# A nanobody against a Paragonimus molybdopterin synthase sulfur carrier subunit

Target sequence: MRELHQIKALFFGESKEIVGTSCGIIDLPAECTVRQLLDSIFDKFPKLLPLRGSLLLALDRKLIDLSDYTALYHLTSSSELAVLPPFSGG

Starting nanobody: QVQLQESGGGLVQAGGSLRLSCAASGNLSSFKVVGWYRQAPGKEREFVAAINSNGDTAYADSVKGRFTISRDNAKNTVYLQMNSLKPEDTAVYYCASSSGEYWGQGTQVTVSS

A model of the two together, with the target as the first chain:
Amino acid sequence: MRELHQIKALFFGESKEIVGTSCGIIDLPAECTVRQLLDSIFDKFPKLLPLRGSLLLALDRKLIDLSDYTALYHLTSSSELAVLPPFSGG
Amino acid sequence: QVQLQESGGGLVQAGGSLRLSCAASGNLSSFKVVGWYRQAPGKEREFVAAINSNGDTAYADSVKGRFTISRDNAKNTVYLQMNSLKPEDTAVYYCASSSGEYWGQGTQVTVSS
Repeated sequence: MRELHQIKALFFGESKEIVGTSCGIIDLPAECTVRQLLDSIFDKFPKLLPLRGSLLLALDRKLIDLSDYTALYHLTSSSELAVLPPFSGG
Repeated sequence: QVQLQESGGGLVQAGGSLRLSCAASGNLSSFKVVGWYRQAPGKEREFVAAINSNGDTAYADSVKGRFTISRDNAKNTVYLQMNSLKPEDTAVYYCASSSGEYWGQGTQVTVSS
């Protein structure tokens, strides 16, 4: 493993309530797969796991296709990862 | 190809205990987080418990205080100790990677009153 970047994670709605903060830091490599993103989020914030099947993620305000586990994303130190609650009525 | 396999299910009376195992057919250390889920007939699959690489755990409210998740990386296995079982715990239990990419085949747990 080469270098990890500290990536700003933003939590909204139910995910914010579960984590207990609106902002956190996740250590991620500069190039990472969807699998690595998900594993790192849940490793750091395991309380989010009840929402695993319904959470949405956005990188710099663009939704990530979570079904493509091998897709690569390039992250910079200014990248922001939004953790969005499921689209439920409420 | 990585596979997860559940075992340890069965029929047990209310108040009883069971221990489920989730064995990885690859290196379990490749999965930072492993979780248990369950699905009762006619219901959606729901989260039960999970454990991360540091041993931190998360539990659904319905099982807190009764179920304990643990992992043994030397044996490539995650365990779910289920105590004080209730009829509403009856379901097929699955283990899965946190990404949702890998799932086991399921093991039936039936709790009789």

The site on the sulfur carrier subunit comprised the helical residues Arg35, Leu38, Asp39, Phe42, Asp43, Pro46, Lys47, Leu49, Pro50 and Arg52, plus Tyr69 in a loop. All structures and binding changes here were computed, and none was observed experimentally. Numbering is sequential along each chain and follows no antibody scheme. Each design added one nanobody mutation to the best design so far and was compared with it.

## CDR1 and CDR2 around target Asp43

The variant with Ser53 to Thr, in CDR2, seemed to have about the same predicted affinity as the starting design. Serine hydrogen-bonded to target Asp43 through both backbone and side chain. Threonine kept those bonds and added packing against Asp43, without evident benefit, so serine stayed.

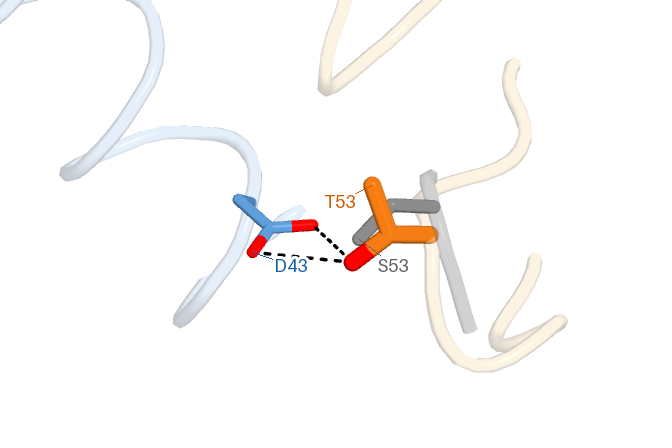
Ser53 to Thr beside target Asp43, with the old side chain gray, the new one orange and target residues blue. Here and below, any dashes link polar atoms that lie close in one sampled model; the text goes by what most predictions agree on, which may be fewer bonds.

Mutating Val33 to Phe in CDR1 greatly reduced predicted affinity. Valine rested against target Phe42, Asp43 and Leu49, and the aromatic ring was probably too large for that space. The variant could not be placed reliably.

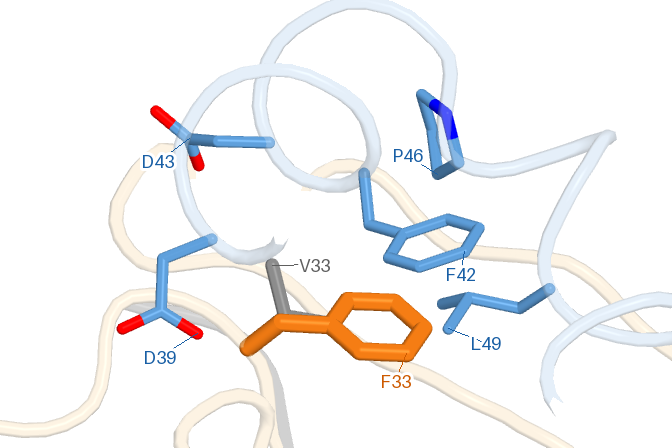
Val33 to Phe, overlaid on the earlier pose, with target Phe42, Asp43 and Leu49.

For Lys32 to His, also in CDR1, the computed effect on binding was unfavorable. Lysine lay against target Asp43, and the shorter, mostly neutral histidine may have complemented this acidic surface less well. Its own contacts were uncertain.

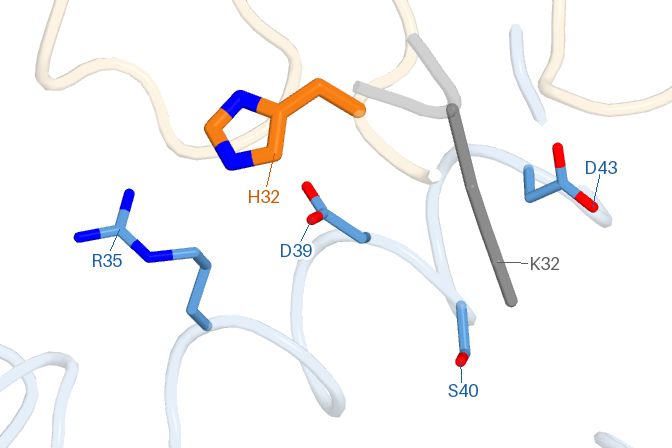
Lys32 to His near target Asp39 and Asp43.

With Asn52 to Lys in CDR2, predicted affinity appeared lower. Asparagine packed on target Asp43 and hydrogen-bonded to its backbone. No dependable pose emerged, but a long, flexible lysine would plausibly struggle to reproduce that close bond.

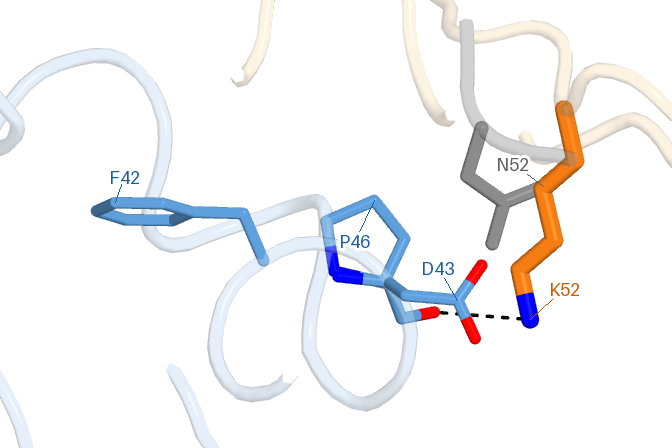
Asn52 to Lys with target Phe42, Asp43 and Pro46.

## CDR3 against target Leu38, Asp39 and Phe42

The Ser99 to Gln mutation sharply weakened predicted binding. Serine nestled against target Leu38 and Tyr69. Glutamine left the binding geometry unresolved, perhaps because it needed more room.

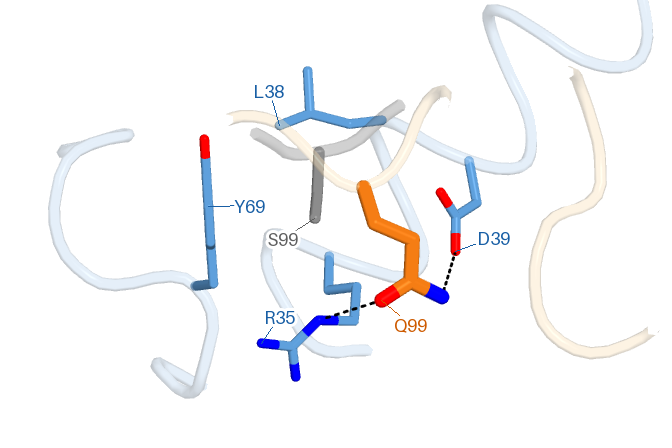
Ser99 to Gln with target Leu38, Asp39 and Tyr69.

Ser98 to Leu had an unfavorable modelled effect. Serine hydrogen-bonded to target Asp39 and touched Phe42. Although leucine might suit an aromatic neighbor, no convincing complex resulted, and its bulk may have been the obstacle.

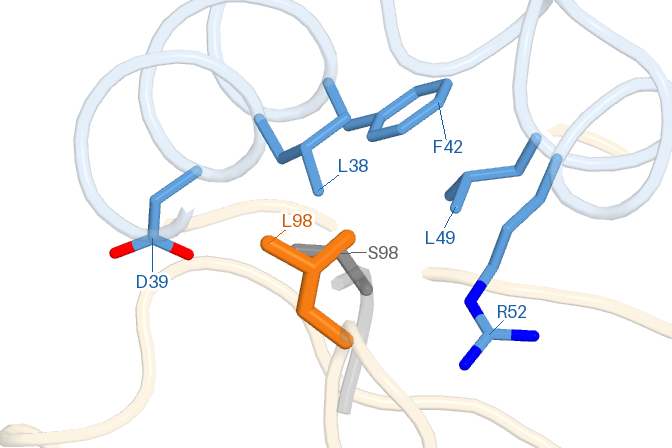
Ser98 to Leu among target Asp39, Phe42 and Leu49.

## The charged residues: target Asp43, Asp39 and Arg35

The Ser53 to Glu variant was expected to bind far more weakly than the best design so far. It replaced the hydroxyl bonded to target Asp43 with a carboxylate. Repulsion was a likely cause, though the pose was too uncertain to show it.

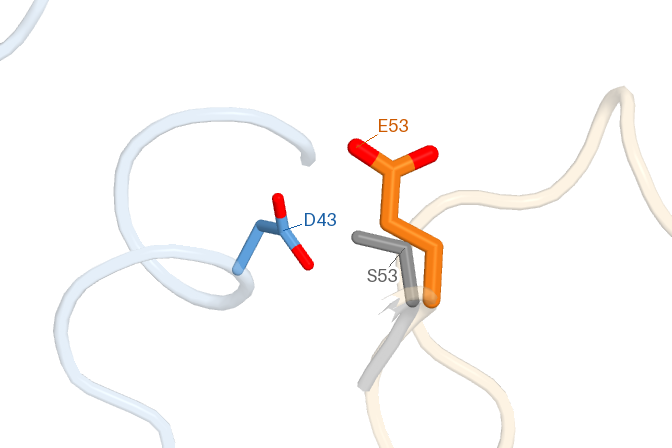
Ser53 to Glu, overlaid on the earlier pose, beside target Asp43.

Changing Ser99 to Asp cut predicted affinity severely and gave no trustworthy pose. Where serine had fitted against target Leu38 and Tyr69, aspartate brought extra bulk and a negative charge near Asp39. Either could have hurt.

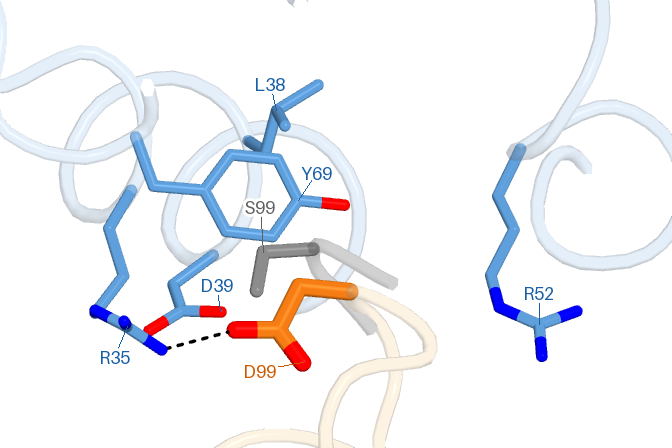
Ser99 to Asp with target Leu38, Asp39 and Tyr69.

The computed effect of Glu101 to Asn, in CDR3, was detrimental. Glutamate formed a salt bridge with target Arg35 and packed on Tyr69. Asparagine's contacts could not be established, but it lacks the charge for that bridge.

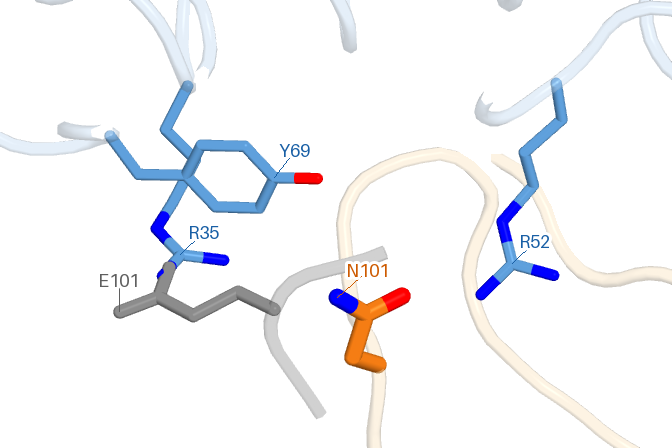
Glu101 to Asn with target Arg35 and Tyr69.

## CDR3 from target Phe42 to Tyr69

With Ser98 to His, affinity again looked lower in the prediction. Histidine can hydrogen-bond, as serine did to target Asp39, yet it yielded no reliable placement. Together with leucine, this suggested limited space beside Phe42.

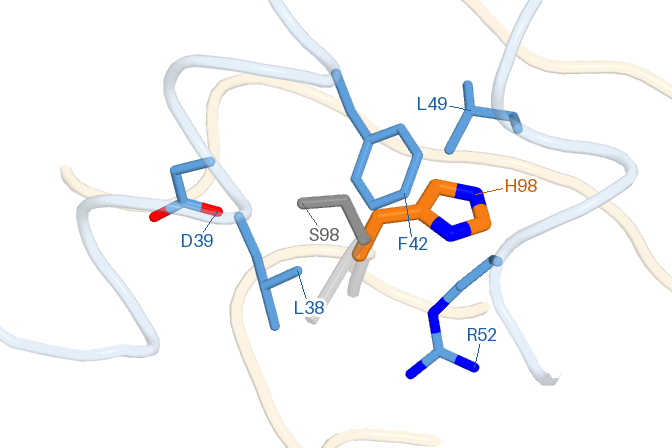
Ser98 to His among target Asp39, Phe42 and Leu49.

The Glu101 to Met mutation reduced predicted affinity. Methionine has the length to pack on target Tyr69 but cannot form glutamate's salt bridge with Arg35. Its actual arrangement remained unclear.

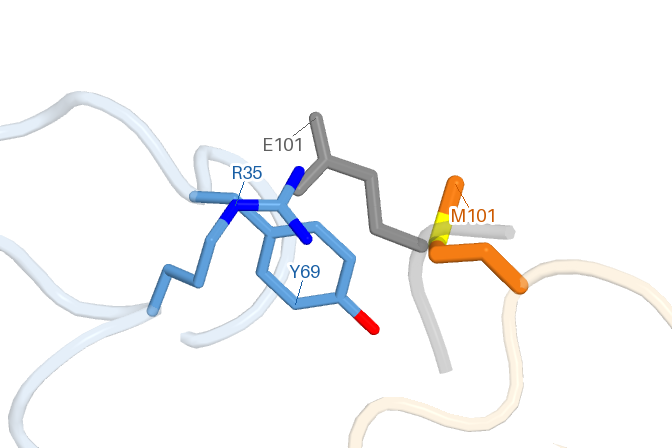
Glu101 to Met with target Arg35 and Tyr69.

Glu101 to Leu was likewise unfavorable for modelled binding, with no settled pose. Polar, flexible and branched neutral replacements had all fared worse, which pointed to the charge pairing with target Arg35 as glutamate's main contribution.

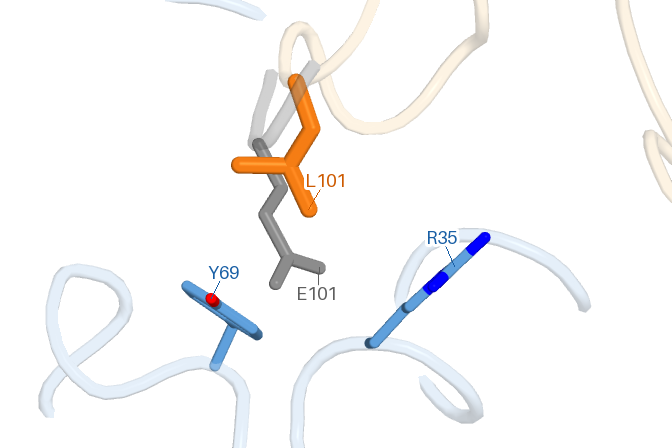
Glu101 to Leu with target Arg35 and Tyr69.

The Ser99 to Arg variant seemed to bind far less well in the model and could not be positioned with confidence. Neutral, acidic and basic replacements had now all been costly, so size was the simplest explanation for this spot against target Leu38 and Tyr69.

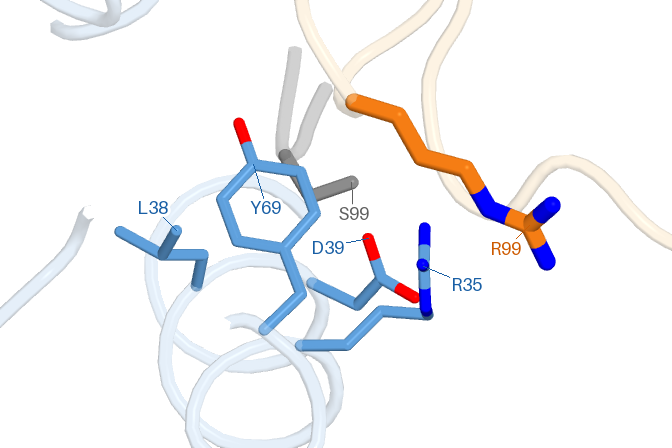
Ser99 to Arg with target Arg35, Leu38, Asp39 and Tyr69.

Mutating Ser97 to Trp was roughly neutral for predicted affinity. Serine's backbone had hydrogen-bonded to target Arg52, whereas tryptophan made no consistent target contact. Nanobody Ser98 also lost its packing on Phe42, and Ser99 its packing on Tyr69. The contacts did not explain why these losses cost so little, and the mutation was not kept.

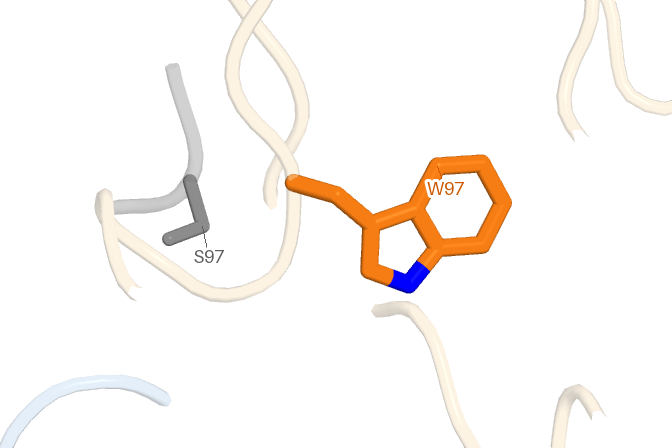
Ser97 to Trp, with no target residue near enough to draw.

## CDR2 from target Asp43 to Pro50

For Asn52 to Asp, the predicted effect was strongly unfavorable. Aspartate has asparagine's shape but lacks the amide that could donate a hydrogen bond to the backbone of target Asp43. The pose was unreliable, but charge repulsion may explain why it fared worse than lysine.

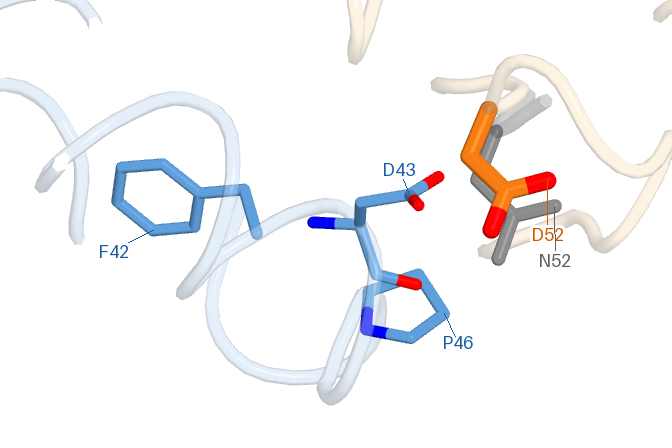
Asn52 to Asp, overlaid on the earlier pose, with target Phe42, Asp43 and Pro46.

The Ala58 to Val variant appeared to have higher predicted affinity than the starting design. Alanine touched target Lys47, while valine packed on Pro46 and Pro50. Its two additional methyl groups probably covered those nonpolar rings better. This became the best design so far.

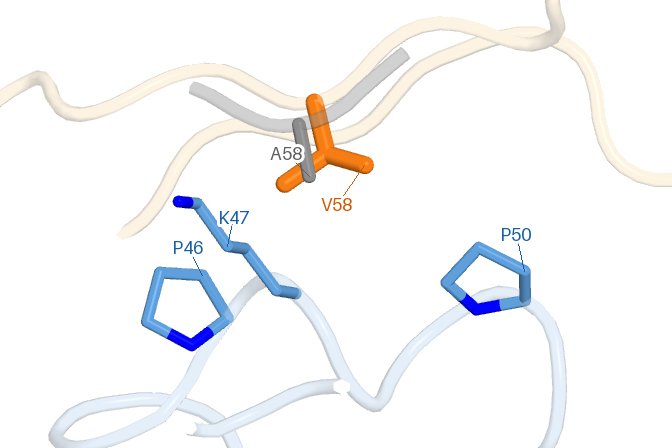
Ala58 to Val with target Pro46, Lys47 and Pro50.

Adding Ser53 to Arg to the Val58 design lowered predicted affinity. Arginine formed a salt bridge with target Asp43 but lost both of serine's hydrogen bonds. Nanobody Val58 gained packing on Leu49, and Ser99 on Arg35, yet the mutation was not retained. Given threonine's tolerance, the short-range bonds apparently mattered more than opposite charge.

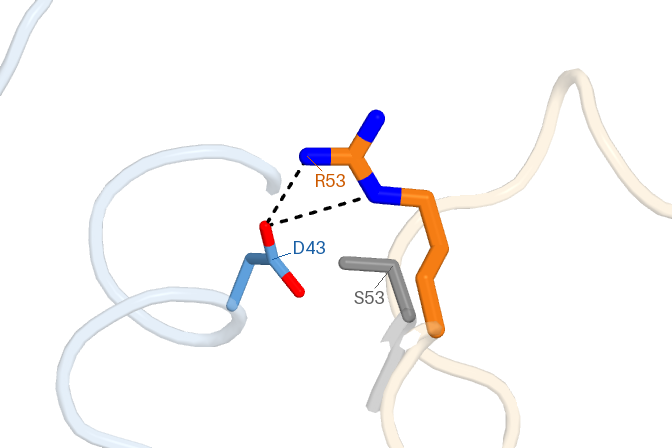
Ser53 to Arg beside target Asp43.

## The CDR3 backbone beside target Asp39

Ser98 to Gly, also made on the Val58 design, had a strongly favorable computed effect and was kept. Serine's hydrogen bond to target Asp39 disappeared, and glycine only grazed Asp39, Phe42, Leu49 and Arg52. However, nanobody Ser99 gained backbone hydrogen bonds to Asp39 and Tyr69, and Glu101 gained packing on Arg35, while Lys32 lost a contact with Asp39. Removing the side chain probably let the loop settle closer, consistent with the poorer results for leucine and histidine.

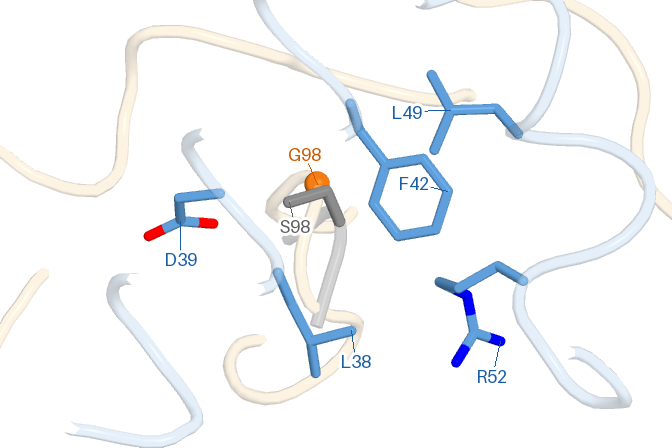
Ser98 to Gly among target Leu38, Asp39, Phe42, Leu49 and Arg52.

## What the predictions favor at this site

The best design overall carried Ala58 to Val and Ser98 to Gly. It was predicted to bind far better than the starting nanobody, with a confidently modelled interface.

Its sequence: QVQLQESGGGLVQAGGSLRLSCAASGNLSSFKVVGWYRQAPGKEREFVAAINSNGDTVYADSVKGRFTISRDNAKNTVYLQMNSLKPEDTAVYYCASGSGEYWGQGTQVTVSS

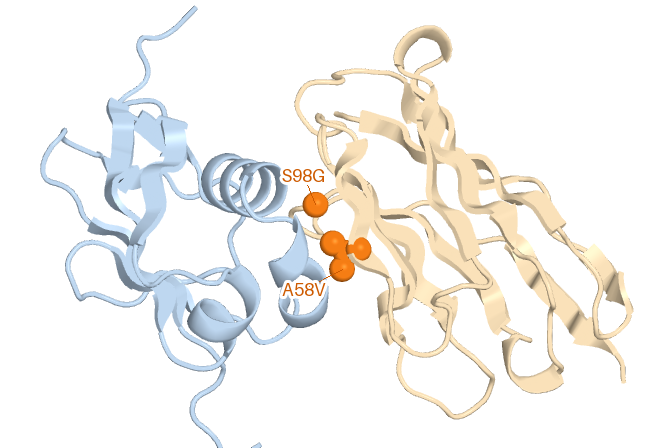
The final complex, with the target pale blue, the nanobody pale orange and the side chains that differ from the start shown as orange spheres.

The predictions favored compact hydrophobic residues over the target's nonpolar patch: nanobody Val33 against Phe42 and Leu49, and Val58 against Pro46, Lys47 and Pro50. Nanobody Phe47 and Ala50 also covered Leu49, and Tyr37 hydrogen-bonded to Arg52, but these three positions were never varied.

Target Asp43 was best served by short, neutral hydrogen-bonding groups, with Asn at nanobody position 52 and Ser or Thr at 53. Lysine was preferred to histidine at nearby position 32.

In CDR3, the predictions favored glycine at 98 and a small serine at 99, with backbone hydrogen bonds from Ser99 to target Asp39 and Tyr69, and from Gly100 to Tyr69. Target Arg35 paired with nanobody Glu101 and, in the final design, also hydrogen-bonded to Tyr102.

The changes to avoid, according to the predictions, were added bulk at nanobody positions 33, 98 and 99, loss of the acid at 101, and charged side chains at 52 or 53, especially acidic ones.